The target is the bacteriophage Gp15 protein from Eubacteriales.

Target sequence: MKSRESEDPCYDLIDDFDLIVSSFQTQYGIRLSREMPGMKWDEFKDLLHGLNEKTPLGRVVAIRSETDREILKTFGKREHKIRREWRAKQVKTVTAKQQEQALKAIQNAFKEMAGGGD

Starting minibinder sequence: MSDEEEYKEVLKRLLEMIKKRVISLKKDGDLNEKAKQSFSDIANKWKENVKDPELQKIIEEIFKELQ

The two are predicted to dock like this:
């Protein structure tokens, strides 16, 4: 079902930044190194979300997000590597978030035991 | 990551890309006077539009590489 994919954009702003820069050039003719100083952040975000599947970022997102079994059968070594690396990154992110949440819970419990403030 | 943190990180990444490109051109002997002027114009536009001290430091590093 595609609903979970709408919550996961299947790219990372920082890790995929080179793809984003290339995609702005490909789709919009925008050289971000020249134009970003005069671009509002909301404008950048709107343009980023407007990137299509013909751009470098868009092609990678399409590969990462593919769920159709018949299309997946057509994937070769390159596509599977892209998907594997993305999934591995997602595992690390979940683990770090789980560790952060556990630490926060411990810190809050310690605050309550000590009778501290906030 | 907050919007402000994402915005700053995007700006930082663009400045680092500029710096790396200047360094690469210097290493290859391709940083001629036309290239120096072009990058100086870019760095000046950044300097005028960006006030964050960390980002300004990167801009100054770019100017140093262009000397």
């Amino acid at each position: 079902m595609k609903s979970r994919e709408s919550e996961d954009p299947c790219y990372d702003l920082i890790d995929d930044f080179d793809l984003i820069v290339s995609s702005f050039q490909t789709q919009y003719g925008i050289r971000l190194s020249r134009e970003m100083p005069g671009m509002k952040w909301d404008e950048f975000k709107d343009l980023l979300h407007g990137l299509n599947e013909k751009t470098p970022l868009g092609r990678v997102v399409a590969i990462r997000s593919e769920t159709d079994r018949e299309i997946l059968k057509t994937f070769g070594k390159r596509e599977h590597k892209i998907r594997r690396e993305w999934r591995a990154k997602q595992v690390k992110t979940v683990t770090a978030k789980q560790q952060e949440q556990a630490l926060k819970a411990i810190q809050n419990a310690f605050k309550e035991m000590a009778g501290g403030g906030d | 990551m907050s919007d402000e943190e994402e915005y700053k990180e995007v700006l930082k990444r663009l400045l680092e890309m500029i710096k790396k490109r200047v360094i690469s051109l210097k290493k290859d002997g391709d940083l001629n006077e036309k290239a120096k002027q072009s990058f100086s114009d870019i760095a000046n536009k950044w300097k005028e539009n960006v006030k964050d001290p960390e980002l300004q430091k990167i801009i100054e590093e770019i100017f140093k590489e262009l000397q």

Every structure and binding outcome here is a prediction from a modeled interface, not a measurement.

## Variant 1: positions 3, 7 and 13

Here is the call for D to F at position 3, Y to M at position 7 and R to T at position 13: predicted binding is far down from the baseline, which for now is the starting design. All three positions lie on the binder's first helix. In the baseline, binder D3 rests against target W41 and forms a salt bridge with target K45, while binder Y7 lies against target M36 and W41. Binder R13 touches target I14 and F17 and hydrogen-bonds to the I14 backbone. The variant cannot be placed reliably on the target, so its contacts are unknown.

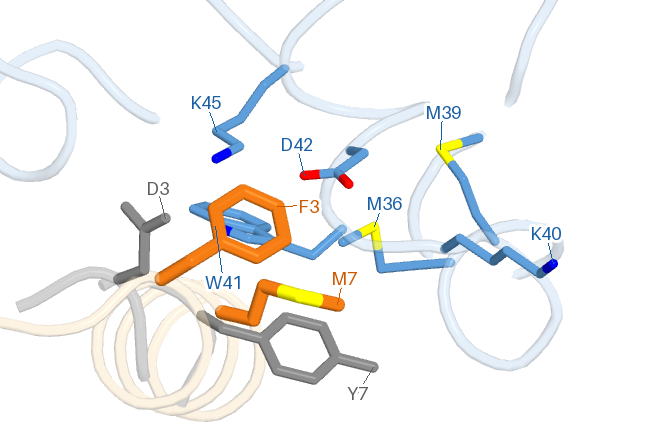
Y to M at position 7 and D to F at position 3, laid onto the baseline pose near target M36, W41 and K45, with old side chains gray, new ones orange and target residues blue. Throughout, dashed lines are the polar contacts of just the one model drawn; the text follows the consensus of the predictions, so the two can differ.

## Variant 2: positions 3, 6 and 13

Swap in D to S at position 3, E to M at position 6 and R to W at position 13, and the design is predicted to end up a far weaker binder. Three charged interface residues go, including binder E6, which sits against target L13 and W41. No dependable binding arrangement emerges, and no single substitution can be blamed.

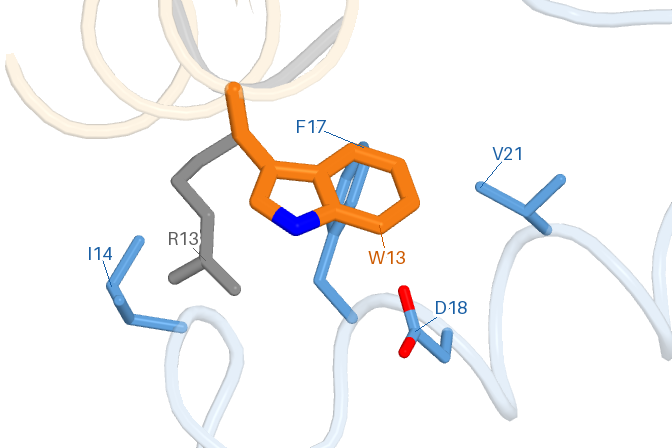
R to W at position 13, laid onto the baseline pose beside target I14, F17, D18 and V21.

## Variant 3: positions 6, 7 and 13

For E to W at position 6, Y to I at position 7 and R to M at position 13, the computed binding outlook is strongly negative. Binder D3 is intact this time, yet the placement is again uncertain. Although the old residues face nonpolar target side chains, simply making this helix more hydrophobic does not appear to be enough.

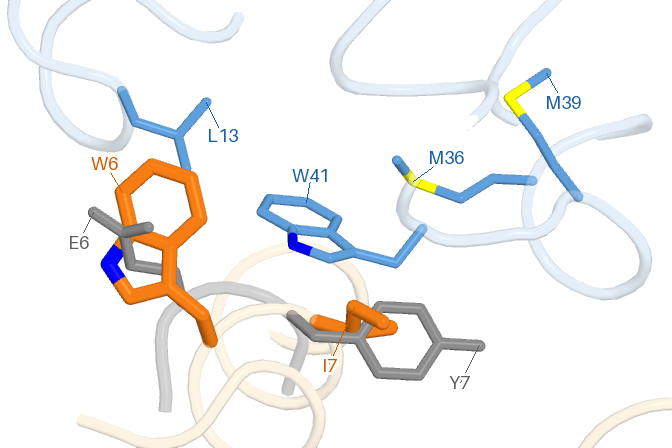
E to W at position 6 and Y to I at position 7, with target L13, M36, M39 and W41.

## Variant 4: positions 7, 13 and 49

Once Y to L at position 7, R to Y at position 13 and N to V at position 49 are made, binding is expected to decrease sharply from the baseline. The changes now reach the second helix, where binder N49 touches target P37. The modeled complex is too uncertain to show what replaces the old contacts. Every variant so far alters binder R13, but always in company, so its share is unclear.

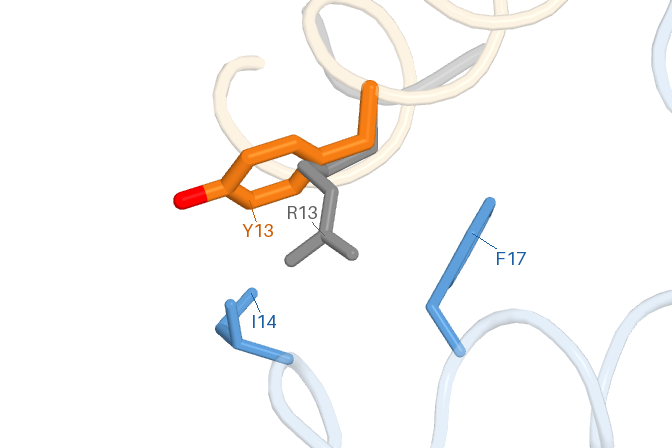
R to Y at position 13, laid onto the baseline pose next to target I14 and F17.

## Variant 5: position 3

Looking at D to N at position 3, the predicted binding verdict is unfavorable. Asparagine keeps roughly the shape of aspartate but lacks its charge. The salt bridge to target K45 disappears, and binder N3 only grazes that residue and target W41. Elsewhere, the binder's own K45 gains a salt bridge with target E35, without making up the loss. The acidic group probably helps hold this end of the helix in place.

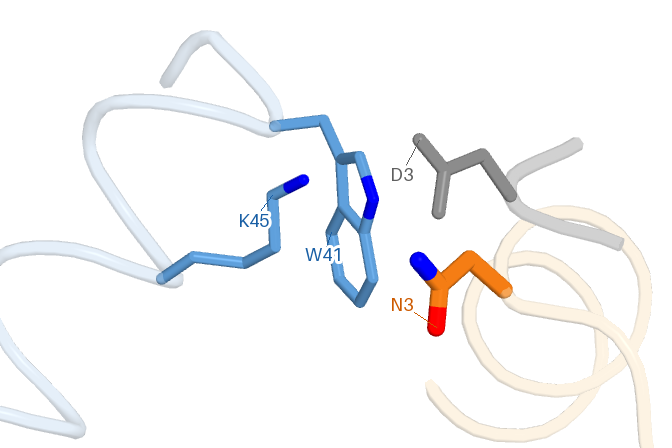
D to N at position 3, beside target W41 and K45.

## Variant 6: positions 13, 14 and 46

Carrying R to K at position 13, L to V at position 14 and W to F at position 46, the binder forms a modeled interaction far weaker than the baseline's. Binder L14 normally nestles against target F17, L32 and M36. Binder W46 covers target M36 and P37 and hydrogen-bonds to the backbone of target S33. The substitutions look conservative, but valine has less reach and the phenylalanine ring cannot donate that bond. Without a trustworthy pose, these remain possible causes only.

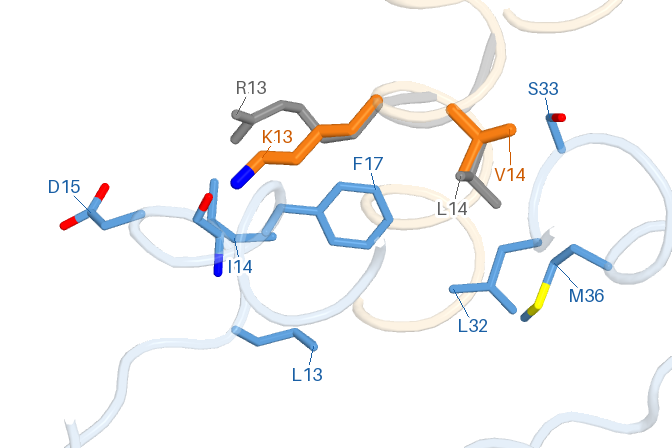
L to V at position 14 and R to K at position 13, laid onto the baseline pose near target I14, F17, L32 and M36.

## Variant 7: position 10

Here is the call for V to F at position 10: predicted binding is about flat. Binder V10 touches target L13, F17 and W41. The larger ring keeps the first two and reaches target I20, L32, M36 and F44, and binder K45 pairs with target E35.

Several costs may cancel those gains. Binder D3 loses its salt bridge, binder M17 leaves target V21, and binder E6 leaves target W41 and comes close to the like charge of target D12. The starting design remains the baseline.

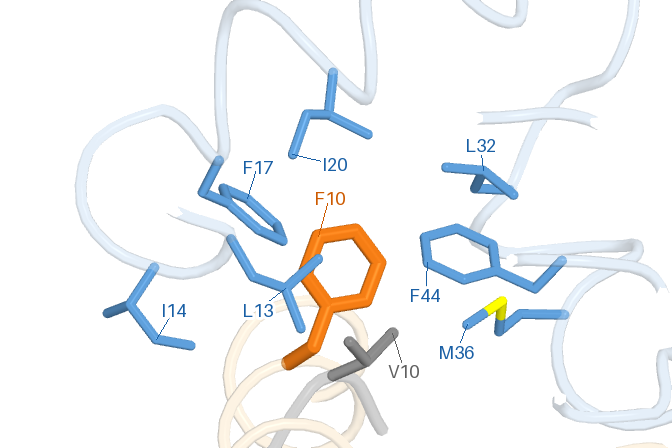
V to F at position 10, among target L13, F17, I20, L32, M36 and F44.

## Variant 8: position 45

Swap in K to A at position 45 and the design is predicted to end up a much weaker binder. Binder K45, on the second helix, leans on target P37, which alanine hardly reaches. Lysine's long hydrocarbon stem may matter here, as may its ability to pair with target E35 in some variants. The lost contact alone does not clearly account for so large a drop.

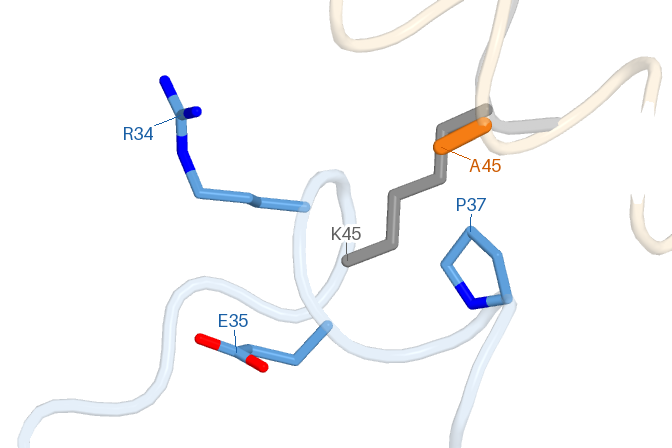
K to A at binder position 45, near target R34, E35 and P37.

## Variant 9: position 7

For Y to R at position 7, the computed binding outlook is positive. Arginine keeps tyrosine's contact with target W41 and gives up the one with target M36, while binder K45 gains the salt bridge to target E35. That bridge also appears in variants that do not improve, so the contacts leave the gain largely unexplained. Binder R7 is carried forward in the new baseline.

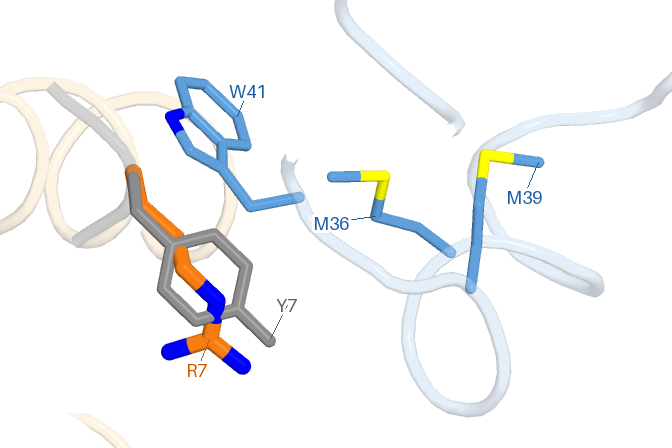
Y to R at position 7, with target M36, M39 and W41.

## Variant 10: positions 10, 11 and 13

Once V to F at position 10, L to Y at position 11 and R to K at position 13 are made, binding is expected to increase relative to the baseline. Binder F10 fills a hydrophobic pocket lined by target L13, F17, I20, L32, M36, W41 and F44. Binder Y11 keeps leucine's contact with target M36 and adds target W41. Binder K13 stays against target I14 and F17 but lacks arginine's backbone hydrogen bond. Binder D3 retains its salt bridge and trades packing against target W41 for a hydrogen bond to it.

Broader nonpolar burial is a plausible cause, but F10 alone is neutral in the starting design, so the credit belongs to the combination. All three substitutions join the baseline.

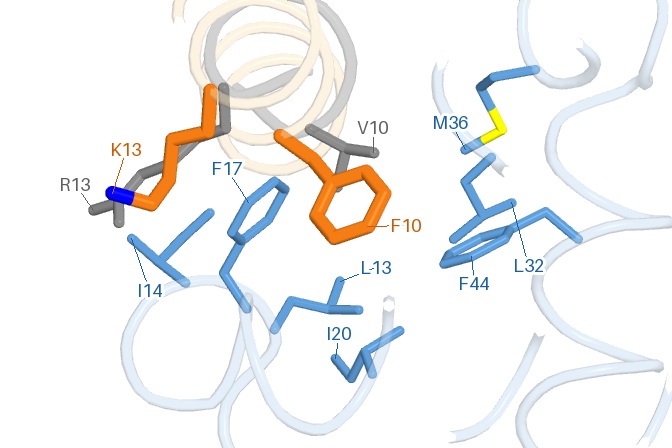
V to F at position 10 and R to K at position 13, with target L13, I14, F17, I20, L32, M36 and F44.

## Variant 11: positions 6, 14 and 42

Looking at E to V at position 6, L to Y at position 14 and I to N at position 42, the predicted binding verdict is strongly unfavorable. Binder V6 only brushes target L13, where E6 sits closer. Binder Y14 loses leucine's contacts with target L32 and M36, and binder N42 loses isoleucine's with target R34.

Both Y14 and N42 hydrogen-bond to the backbone of target S33, but binder W46 loses its own bond there. Binder I18 also leaves target S33, binder F10 leaves target L32, and binder D3 nears the like charge of target D42. The new polar contacts seem a poor trade for the old fit.

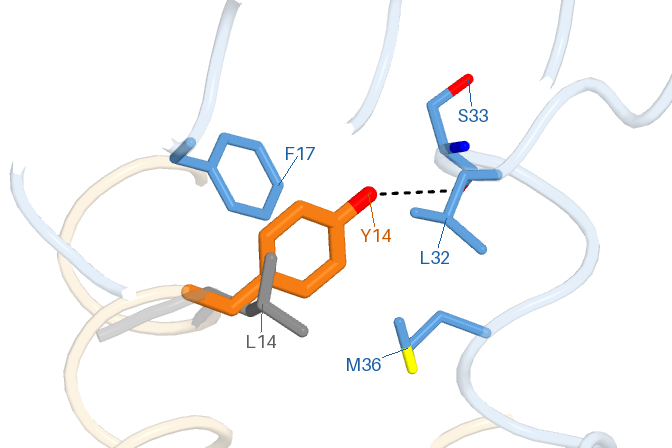
L to Y at position 14, with the old binder laid onto the new pose beside target F17, L32, S33 and M36.

## Variant 12: position 10

Carrying F to L at position 10, the binder forms a modeled interaction much weaker than the baseline's. Leucine still meets target F17, M36, W41 and F44 but no longer reaches target L13, I20 or L32. Target W41 also loses its hydrogen bond with binder D3 and its contact with binder Y11. In this baseline, the pocket appears to need the breadth of the aromatic ring.

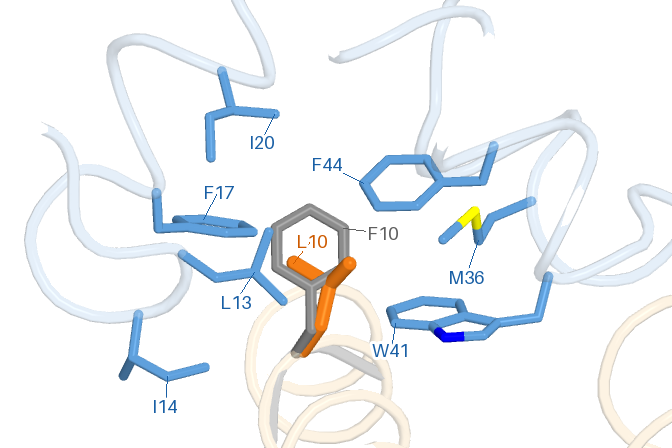
F to L at position 10, among target L13, F17, I20, M36, W41 and F44.

## Variant 13: positions 3, 13 and 18

Here is the call for D to L at position 3, K to M at position 13 and I to S at position 18: predicted binding is steeply down. The binder shifts on the target. Binder L3 lacks aspartate's polar links and only skims target F17 and D18. Binder position 13 moves from target I14 and F17 to target M36 and P37, and binder S18 finds no stable partner in place of target S33. Binder L14 and W46 also lose their links to target S33, and binder N49 leaves target P37. The replaced residues may together help set the binder's alignment.

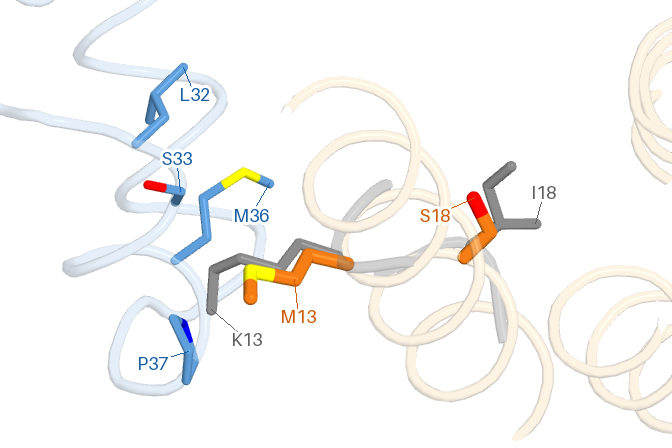
K to M at position 13 and I to S at position 18, with the old binder laid onto the new pose near target L32, S33, M36 and P37.

## Variant 14: positions 7, 14 and 18

Swap in R to I at position 7, L to F at position 14 and I to Q at position 18, and the design is predicted to bind much like the baseline. Binder I7 still meets target W41, and binder F14 adds target V21 to leucine's contacts. Binder Q18 and N49 gain hydrogen bonds to the backbones of target S33 and P37, respectively. Against that, binder D3 loses its hydrogen bond and salt bridge, and binder F10 leaves target L32. The changes seem to balance, and none is kept.

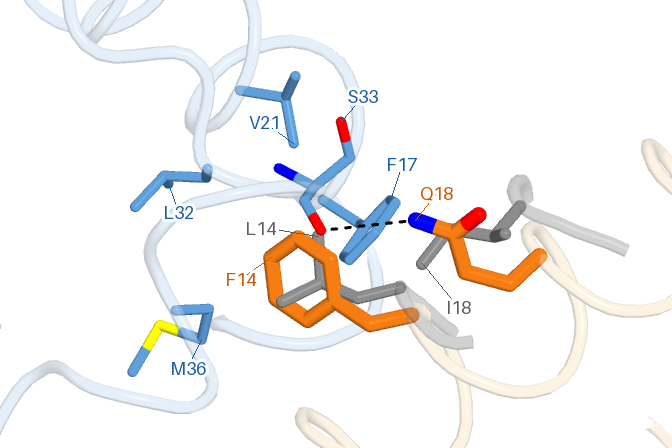
L to F at position 14 and I to Q at position 18, with target F17, V21, L32, S33 and M36.

## Variant 15: position 6

For E to L at position 6, the computed binding outlook is positive. Both side chains lie against target L13, and no other contact changes. The likely reason is a better chemical match: leucine gives a hydrophobic neighbor a nonpolar partner and avoids the cost of partly shielding a charge from water. Binder L6 joins the baseline.

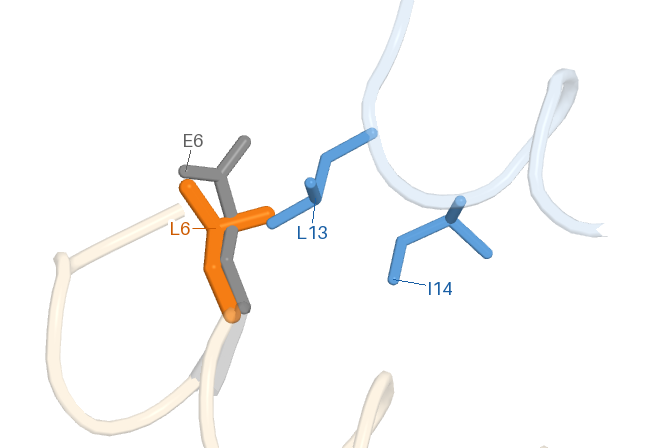
E to L at position 6, next to target L13 and I14.

## Variant 16: positions 3, 10 and 49

Once D to F at position 3, F to Y at position 10 and N to P at position 49 are made, binding is expected to fall far below the baseline. Binder F3 touches target W41 but cannot make aspartate's polar links. Binder Y10 loses target L32 and M36, perhaps because its hydroxyl suits the pocket poorly. Binder P49 still meets target P37, though proline may strain the second helix. Binder Y11 and K45 also lose target W41 and P37, respectively. Any of the substitutions could contribute.

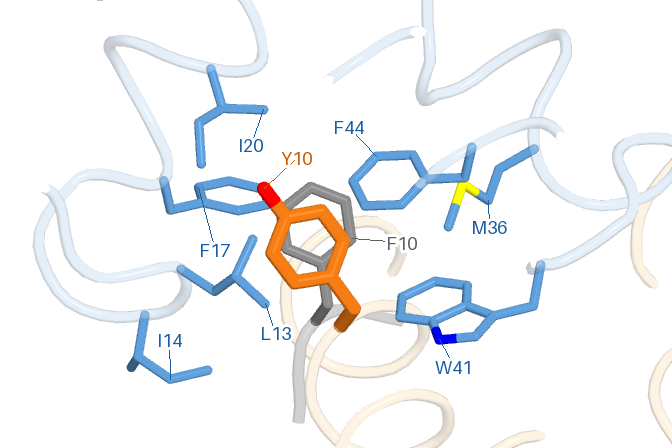
F to Y at position 10, among target L13, F17, I20, M36, W41 and F44.

## Variant 17: position 9

Looking at E to I at position 9, the predicted binding verdict is neutral. Isoleucine rests against target I14 just as glutamate does. The contacts do not show why trading an acid for a hydrophobic residue helps at binder position 6 but not here. The baseline keeps E9.

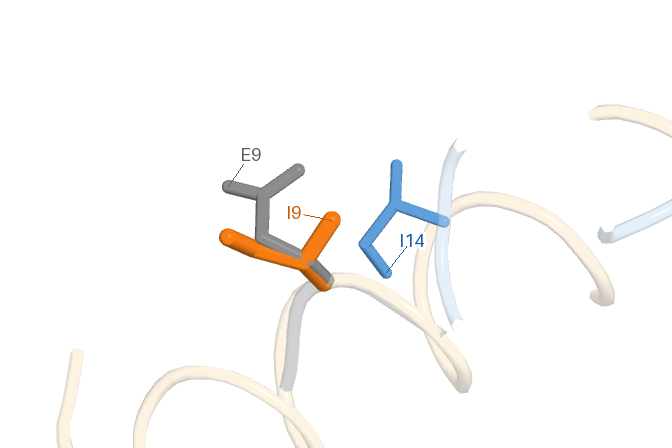
E to I at position 9, beside target I14.

## Variant 18: position 7

Carrying R to E at position 7, the binder forms a modeled interaction that roughly matches the baseline's. Contact with target W41 survives the charge reversal, suggesting that arginine's earlier advantage over tyrosine does not depend on a positive charge. The baseline keeps R7.

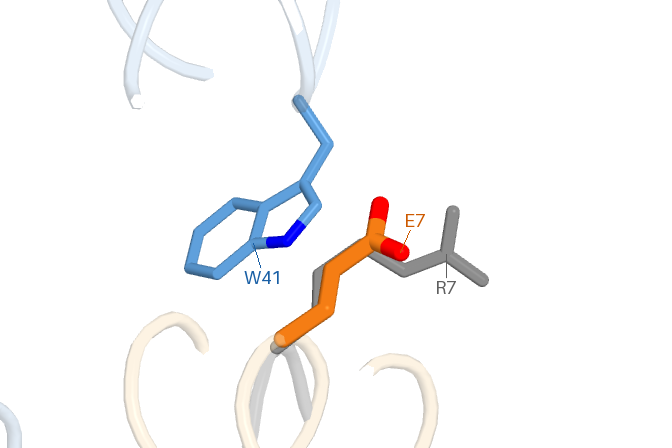
R to E at position 7, beside target W41.

## Variant 19: position 9

Here is the call for E to M at position 9: predicted binding is about flat. Methionine keeps the contact with target I14, further evidence of a tolerant position. The salt bridge between binder K45 and target E35 disappears at no evident cost. The baseline is unchanged.

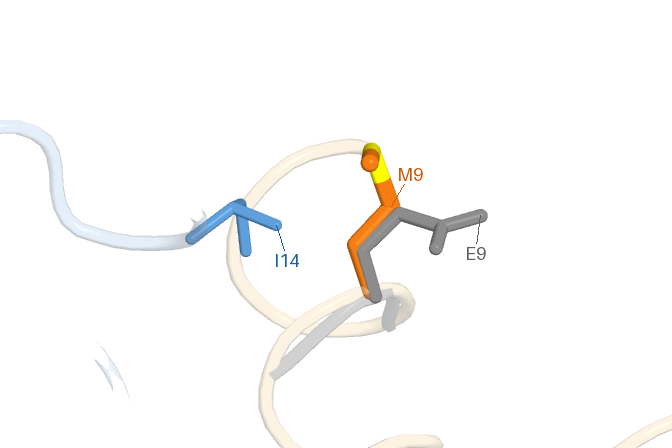
E to M at position 9, beside target I14.

## The best design and what the predictions favor

The best design is variant 15, which has a confidently modeled interface and is predicted to bind far better than the start. It carries E to L at position 6, Y to R at position 7, V to F at position 10, L to Y at position 11 and R to K at position 13.

Final sequence: MSDEELRKEFYKKLLEMIKKRVISLKKDGDLNEKAKQSFSDIANKWKENVKDPELQKIIEEIFKELQ

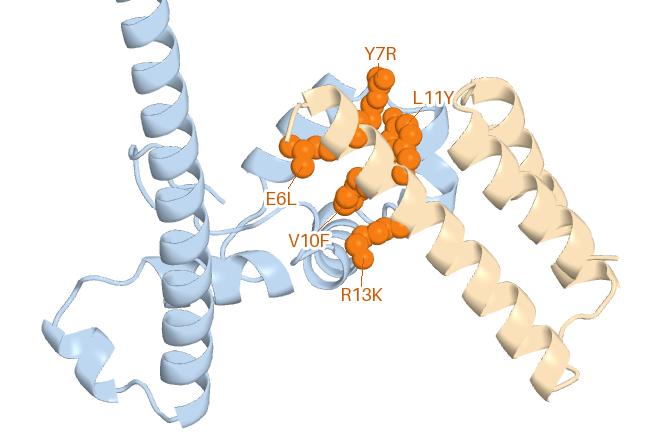
The whole final complex, with the target pale blue, the binder pale orange and the side chains that differ from the start as orange spheres.

The predictions favor a first helix that presents a hydrophobic face to the target. Its center is phenylalanine at binder position 10, in the pocket around target F17, M36 and W41. Leucine at position 6 suits target L13, tyrosine at position 11 spans target M36 and W41, and leucine at position 14 covers target F17, L32 and M36. Phenylalanine is also tolerated at position 14 in one combination. Binder M17, never varied, extends this face to target V21.

Around that core, the predictions favor aspartate at binder position 3, facing target W41 and K45, although other gains can apparently offset the loss of its bonds. Every variant that holds or improves has lysine or arginine at position 13, though that position is never changed alone. Position 7 accepts either charge and position 9 accepts acidic or hydrophobic residues, making them the freest of the sites varied.

On the second helix, the predictions favor keeping the long side chain of binder K45 against target P37. Binder I42, W46 and N49 complete the contact with the target stretch from S33 to P37, though evidence for them comes only from combined substitutions.

The clearest things to avoid are leucine in place of binder F10, alanine at binder position 45 and removal of the charge at position 3. Grouped substitutions also argue, less directly, against tyrosine at positions 10 or 14, proline in the second helix and an uncharged residue at position 13.